The target is ciliary neurotrophic factor, a helical cytokine, from elapine snakes; the sequence may cover only one domain. Its binding site is a largely helical surface with a hydrophobic center and polar, charged borders.

Target sequence: LYNGHKHLGIQQVSISYCQLEFCDMERCFNQIRAGLQTYSSYLSHIHQILTDYADHVHLIQKDISSLYHNIQQQMEESLLTIVEYPPAESEPTFVGVHRKIGSYLVLDKLQLFMKGIFQALSHCTKQRESMENSH

The starting design is an 88-residue minibinder that meets this site with two helices: EEEEEIEELEEEWDELDEKYKAFMAAISDVLERKDDDDDDDEEIDEVIEVLFMHYVSRFKLLRSFLIILSNRLSRREEEREEREEEEE

This is the structural model for those sequences.
Amino acid sequence: LYNGHKHLGIQQVSISYCQLEFCDMERCFNQIRAGLQTYSSYLSHIHQILTDYADHVHLIQKDISSLYHNIQQQMEESLLTIVEYPPAESEPTFVGVHRKIGSYLVLDKLQLFMKGIFQALSHCTKQRESMENSH
Amino acid sequence: EEEEEIEELEEEWDELDEKYKAFMAAISDVLERKDDDDDDDEEIDEVIEVLFMHYVSRFKLLRSFLIILSNRLSRREEEREEREEEEE
């Protein structure tokens, strides 16, 4: 059993601005967009390794791209500044070695990231409602 | 109202979380036995397929939530602009 989940080079994406007591929507959405790009890059590696699952990987990549675009549109409609964070440059260390187990670990980390996105949207939405109700 | 829509999405998300946790607990023994590079194992293939299908459901809920948020922000912009016009 690998303690080496942390040794596979799969980085946890930070969305700390979404977790502030007073949510910073601009920085929060930019962090989410950066994380979506990081996981899209990880999925491209899985696509090359797990050729039997190419259609599944492609569908998830389309979903990530759609979410990325929707968030960008929301930012533009709200006049928020779009910032391009540099992509994560570290490649996962499982490239070419830990084929199916490494793919499972990426998918598990993606699930944790998606849970973080959902909690961030819920937190930021409820906080804005609370502040506006004081009028 | 929109609060009910958000609560429904949160309930659906929690159901997916419970299903995911139950699935992972049920297969934890399989995953522990497969930490050596065994790419031909059908049991791991089945795990990977279930994970992929699970993510389709999660993305649908995230997109629904983003749509609700977009509608809320647009409505509040209109209300803020009306207040500013009335103050002039």
């Amino acid at each position: 059993l690998y303690n080496g989940h942390k040794h596979l080079g799969i980085q946890q994406v930070s969305i700390s601005y979404c977790q502030l007591e007073f949510c910073d929507m601009e920085r929060c959405f930019n962090q989410i967009r950066a994380g979506l790009q990081t996981y899209s890059s990880y999925l491209s590696h899985i696509h090359q390794i797990l050729t039997d699952y190419a259609d599944h990987v492609h569908l998830i990549q389309k979903d990530i791209s759609s979410l990325y675009h929707n968030i960008q549109q929301q930012m533009e409609e709200s006049l928020l500044t779009i910032v391009e964070y540099p992509p994560a440059e570290s490649e996962p260390t499982f490239v070419g070695v830990h084929r199916k187990i490494g793919s499972y670990l990426v998918l598990d980390k993606l699930q944790l990231f998606m849970k973080g996105i959902f909690q961030a949207l819920s937190h930021c939405t409820k906080q804005r409602e609370s502040m506006e109700n004081s009028h | 109202e929109e609060e009910e829509e958000i609560e429904e999405l949160e309930e659906e998300w929690d159901e997916l979380d419970e299903k995911y946790k139950a699935f992972m607990a049920a297969i934890s023994d399989v995953l522990e036995r497969k930490d050596d590079d065994d790419d031909d194992d059908e049991e791991i293939d089945e795990v990977i397929e279930v994970l992929f299908m699970h993510y389709v459901s999660r993305f649908k809920l995230l997109r629904s939530f983003l749509i609700i948020l977009s509608n809320r922000l647009s409505r509040r912009e209109e209300e803020r602009e009306e207040r500013e016009e009335e103050e002039e």

All structures and outcomes here are computed, not measured in an assay. Mutations and "positions" refer to the binder, and numbered three-letter names refer to the target unless marked otherwise.

## Mutant 1

V56A with L69F, both in the second helix, leaves predicted affinity about unchanged, so the starting design is retained. Position 69 keeps Thr125 and extends to Met25 and Phe29, while position 56 loses its faint contact with Asp63. The added aromatic packing brings no net benefit in this pair.

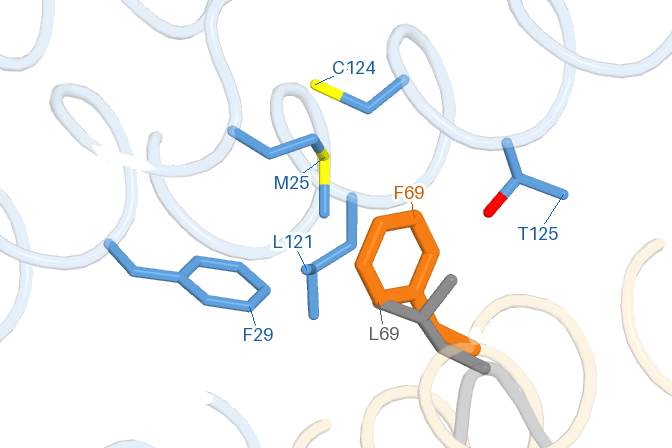
L69F near target Met25, Phe29 and Thr125, with the old side chain gray, the new one orange and target residues blue. The close-ups each come from a single predicted structure, whose polar contacts are dashed; the text counts only contacts that most of the models share.

## Mutant 2

L69N alone increases predicted affinity and becomes the best design so far. Asparagine lies against Thr125 as leucine did, and a small amide may suit that hydroxyl-bearing neighbor. Elsewhere, binder Tyr55 gains a hydrogen bond to Asp63 while several hydrophobic contacts lapse, so the cause is uncertain.

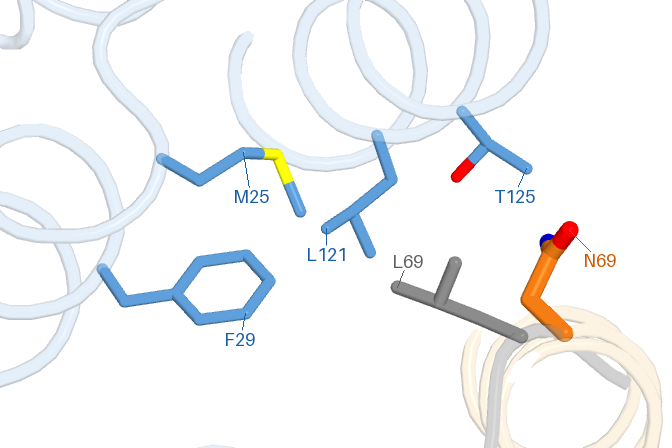
L69N beside target Met25, Phe29, Leu121 and Thr125.

## Mutant 3

R72F with E77D ranks worse and is dropped. Arginine at position 72, late in the second helix, formed a salt bridge with Glu129, which phenylalanine only grazes. Position 77 had almost no contact to lose, making the missing charge pair the likelier cause.

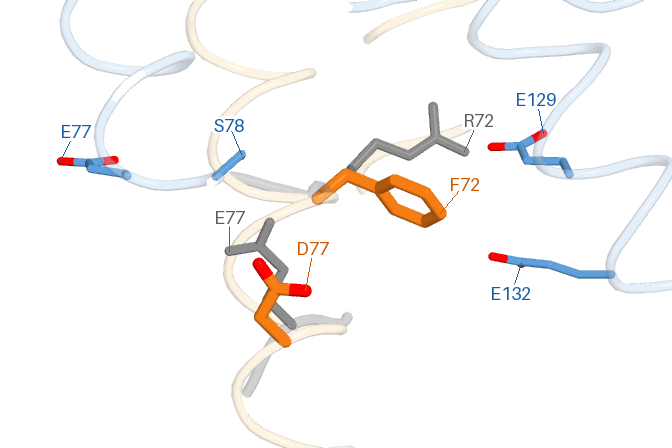
R72F and E77D near target Glu77, Glu129 and Glu132.

## Mutant 4

L62F with E77D gives a predicted loss and is not kept. At central position 62, phenylalanine retains leucine's contacts with Leu67, Ile117 and Phe118 and adds Met114 and Leu121. The ring may crowd a well-filled patch, although a cost from the peripheral E77D cannot be excluded.

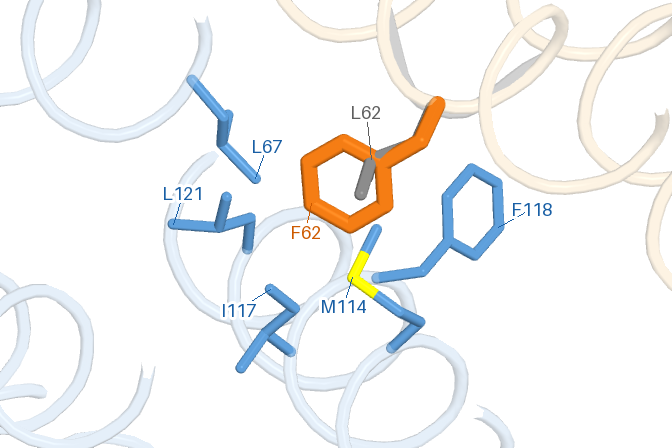
L62F among target Leu67, Met114, Ile117, Phe118 and Leu121.

## Mutant 5

E10K with L31K, both in the first helix, is expected to be a weaker binder and is discarded. Position 10 still touches Phe118 but loses a hydrogen bond to Ser122 and a salt bridge with Lys126, while position 31 stays against Tyr104. Binder Asp17 also loses its bridge to Lys115. Positive charge near Lys126 may be unfavorable, as may replacing the leucine beside Tyr104.

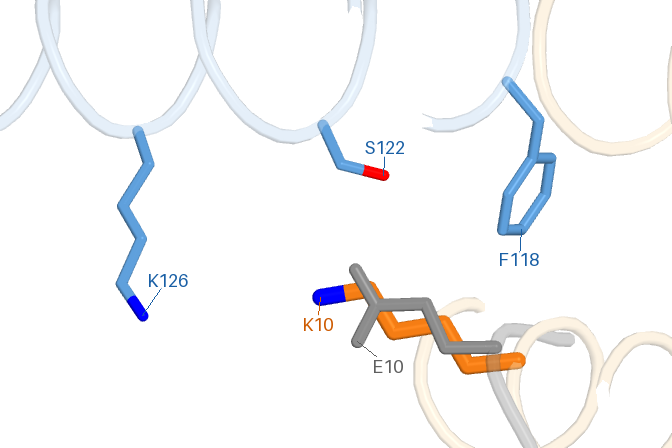
E10K near target Phe118, Ser122 and Lys126.

## Mutant 6

Predicted affinity decreases with E32Q and R72Y, and neither is kept. Position 32, in the first helix, makes no stable contact either way. Tyrosine at position 72 rests on Thr125 and Glu129 but cannot form arginine's salt bridge. Together with mutant 3, this suggests that Glu129 favors a positive partner over a ring.

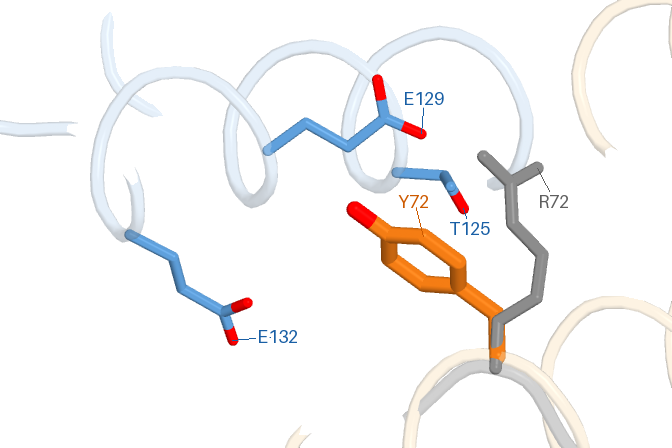
R72Y beside target Thr125, Glu129 and Glu132.

## Mutant 7

Y55I yields a predicted gain and is carried forward. Tyrosine at this central position touched Ile60, Leu110 and Met114 and hydrogen-bonded to Asp63; isoleucine contacts Ile60, Leu107 and Leu110. Binder Val56 now reaches Leu59, and binder Phe59 reaches Ile64 and Met114. A compact aliphatic side chain may let the helix settle into this hydrophobic patch, outweighing the lost hydrogen bond.

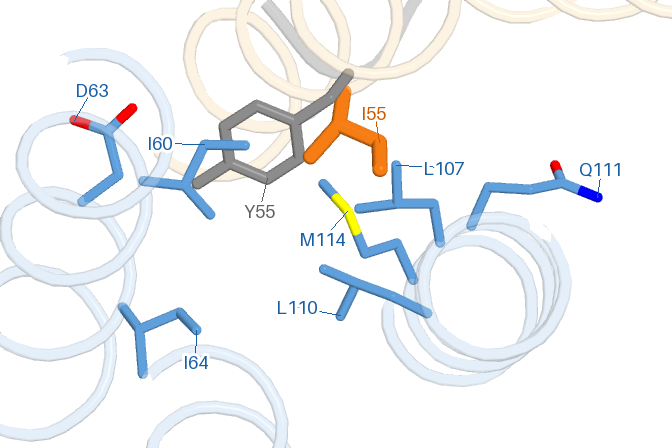
Y55I among target Ile60, Asp63, Leu107, Leu110 and Met114.

## Mutant 8

E82G ranks about level with the best design so far, which stands. Neither residue holds a contact with the target from this spot near the binder's C-terminus, which probably explains why even helix-weakening glycine is tolerated.

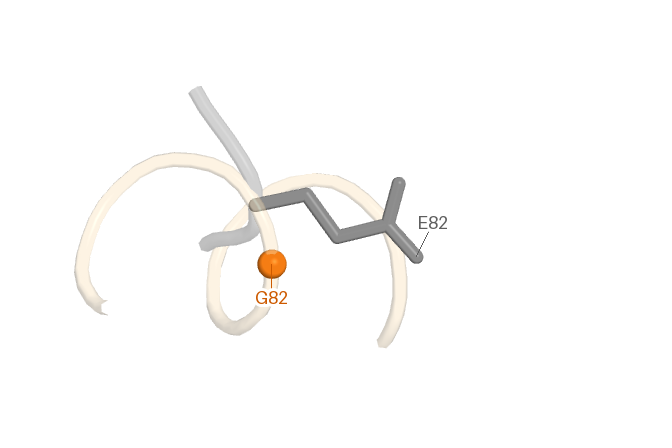
E82G, with no target residue close enough to draw.

## Mutant 9

D45M makes no appreciable difference to predicted affinity and is not adopted. Early in the second helix, aspartate hydrogen-bonded to Tyr53 and paired with Lys100. Methionine instead lies against both and Leu50, so nonpolar contact appears to compensate for the polar bonds.

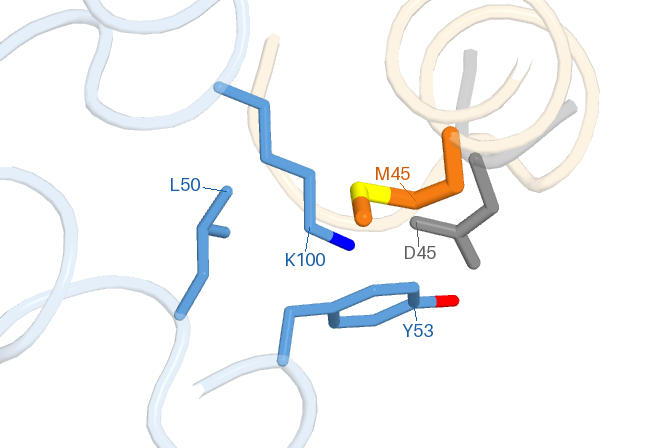
D45M near target Leu50, Tyr53 and Lys100.

## Mutant 10

F52Y with F65P ranks worse and is set aside. Position 52 keeps His56 and Ile60 but loses Tyr53, Val57 and Leu107. Position 65 loses all its packing against Phe118, Leu121 and Ser122. Proline lacks a backbone amide hydrogen and may also distort the second helix, making it the stronger suspect.

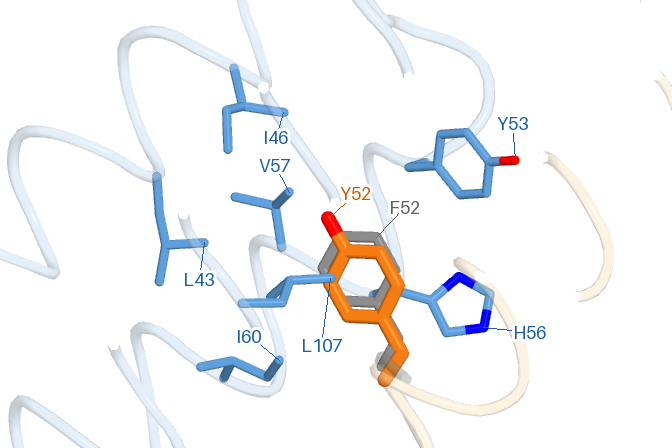
F52Y near target Tyr53, His56, Val57, Ile60 and Leu107.

## Mutant 11

With E49S, predicted affinity holds steady, and the best design so far is unchanged. Glutamate in the second helix hydrogen-bonded to His56, whereas the shorter serine only brushes His56 and Tyr53. That bond appears dispensable.

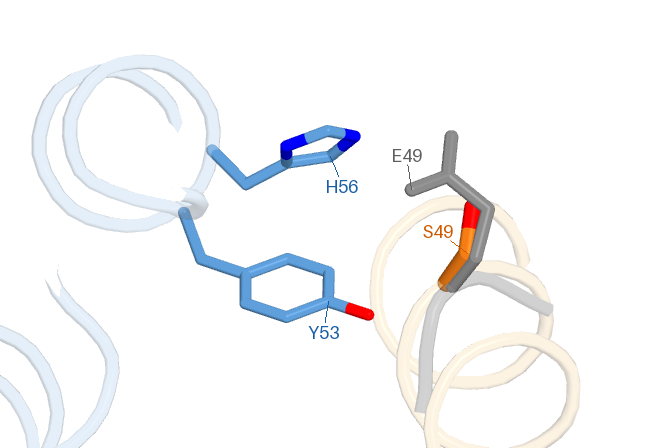
E49S beside target Tyr53 and His56.

## Mutant 12

V56R with L66Q is expected to be a stronger binder, and both are kept. Arginine preserves valine's contacts with Leu59 and Ile60 and adds a salt bridge with Asp63. Glutamine preserves leucine's contacts with Asn70 and Leu121, adds Leu67, and hydrogen-bonds to Asn70 and Gln74. Each offers a nonpolar stem and a polar tip, which plausibly suits this border of the site, though their contributions cannot be separated.

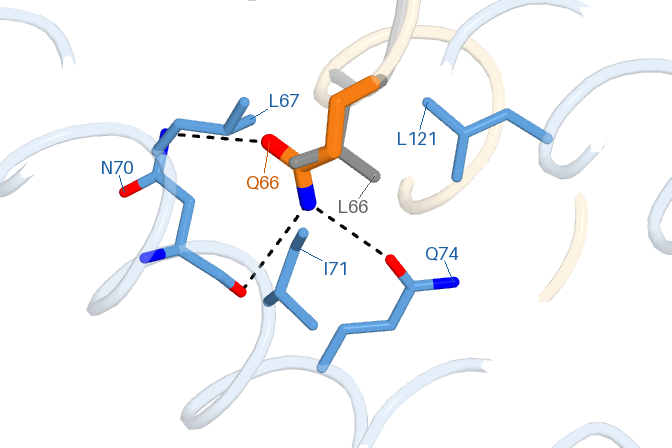
L66Q among target Leu67, Asn70, Gln74 and Leu121.

## Mutant 13

F52Y with R76L increases predicted affinity and becomes the best design so far. Tyrosine now retains all of phenylalanine's partners: Tyr53, His56, Val57, Ile60 and Leu107. Leucine at position 76 trades a salt bridge with Glu129 and a hydrogen bond to Asn133 for packing along Arg128, Glu129 and Glu132, while binder Arg83 gains a bridge to Glu132. Neither mutation can take sole credit, but the result further implicates proline in mutant 10.

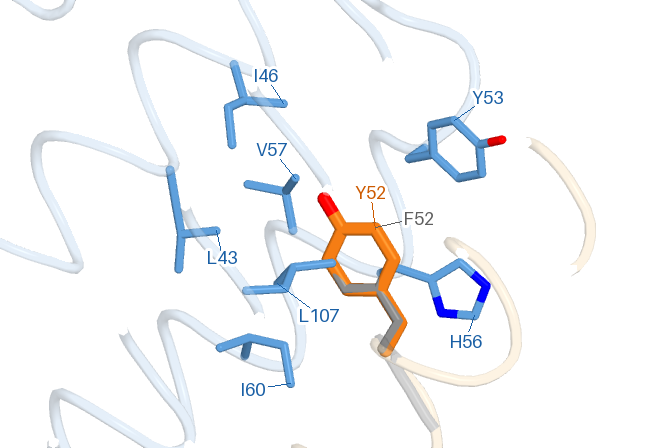
F52Y against target Tyr53, His56, Val57, Ile60 and Leu107.

## Mutant 14

V47I with E81A produces no clear predicted gain or loss and is not retained. The positions lie toward opposite ends of the second helix, and neither engages the target before or after.

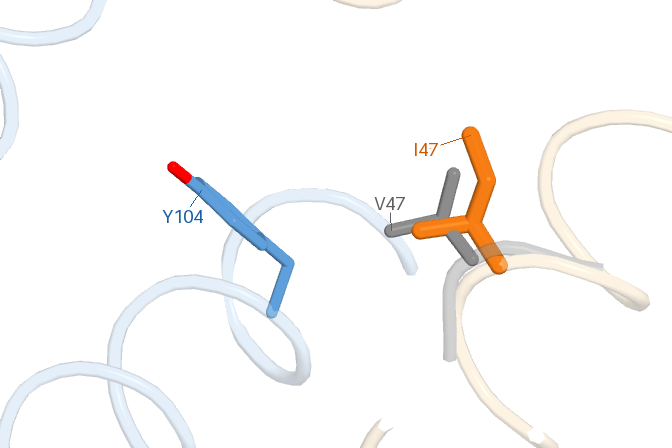
V47I near target Tyr104.

## Mutant 15

E10I with R83K ranks about the same and is left out. Position 10, whose polar bonds had already lapsed, touches Phe118 with either side chain. Lysine at position 83 drops the bridge to Glu132, while binder Asp37, in the loop, picks up His98 and Arg99. These peripheral changes may be minor or may cancel.

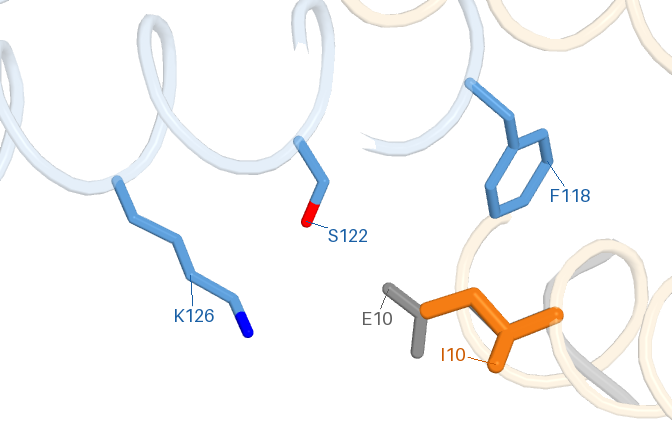
E10I near target Phe118, Ser122 and Lys126.

## Mutant 16

V47I with E82G leaves the ranking essentially where it was, and neither is adopted. Both positions again lack stable target contacts, consistent with mutants 8 and 14.

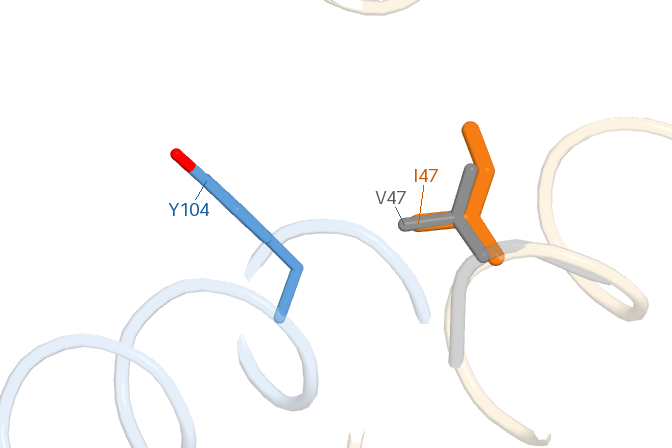
V47I beside target Tyr104.

## What the predictions favor

The best design overall is mutant 13, carrying F52Y, Y55I, V56R, L66Q, L69N and R76L. It ranks far better than the start, and its interface is predicted with confidence.

Final sequence: EEEEEIEELEEEWDELDEKYKAFMAAISDVLERKDDDDDDDEEIDEVIEVLYMHIRSRFKLLRSFQIINSNRLSRLEEEREEREEEEE

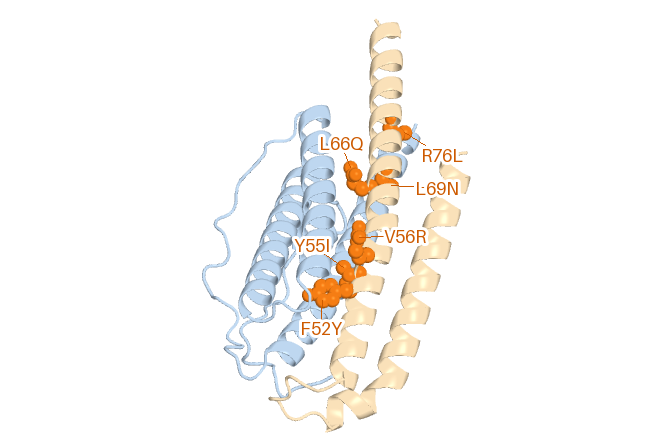
The final complex, with the target pale blue, the binder pale orange and side chains that differ from the start as orange spheres.

The predictions favor a hydrophobic stripe along the second helix: an aromatic ring at position 52 near Tyr53 and Ile60, compact isoleucine at 55 near Leu110, leucine at 62 near Ile117, and phenylalanine at 65 against Phe118. Binder Phe59, Trp13 and Tyr20 also sit in the modelled interface but were never varied.

At the borders, they favor matched polar groups: arginine at position 56 for Asp63, glutamine at 66 for Asn70 and Gln74, asparagine at 69 for Thr125, and arginine at 72 for Glu129. Leucine suits position 76, while positions 45, 47, 49, 81 and 82 tolerate the substitutions tried.

On the evidence of paired mutations, the predictions argue against proline at position 65, aromatic rings at 62 or 72, and lysines at 10 and 31 together.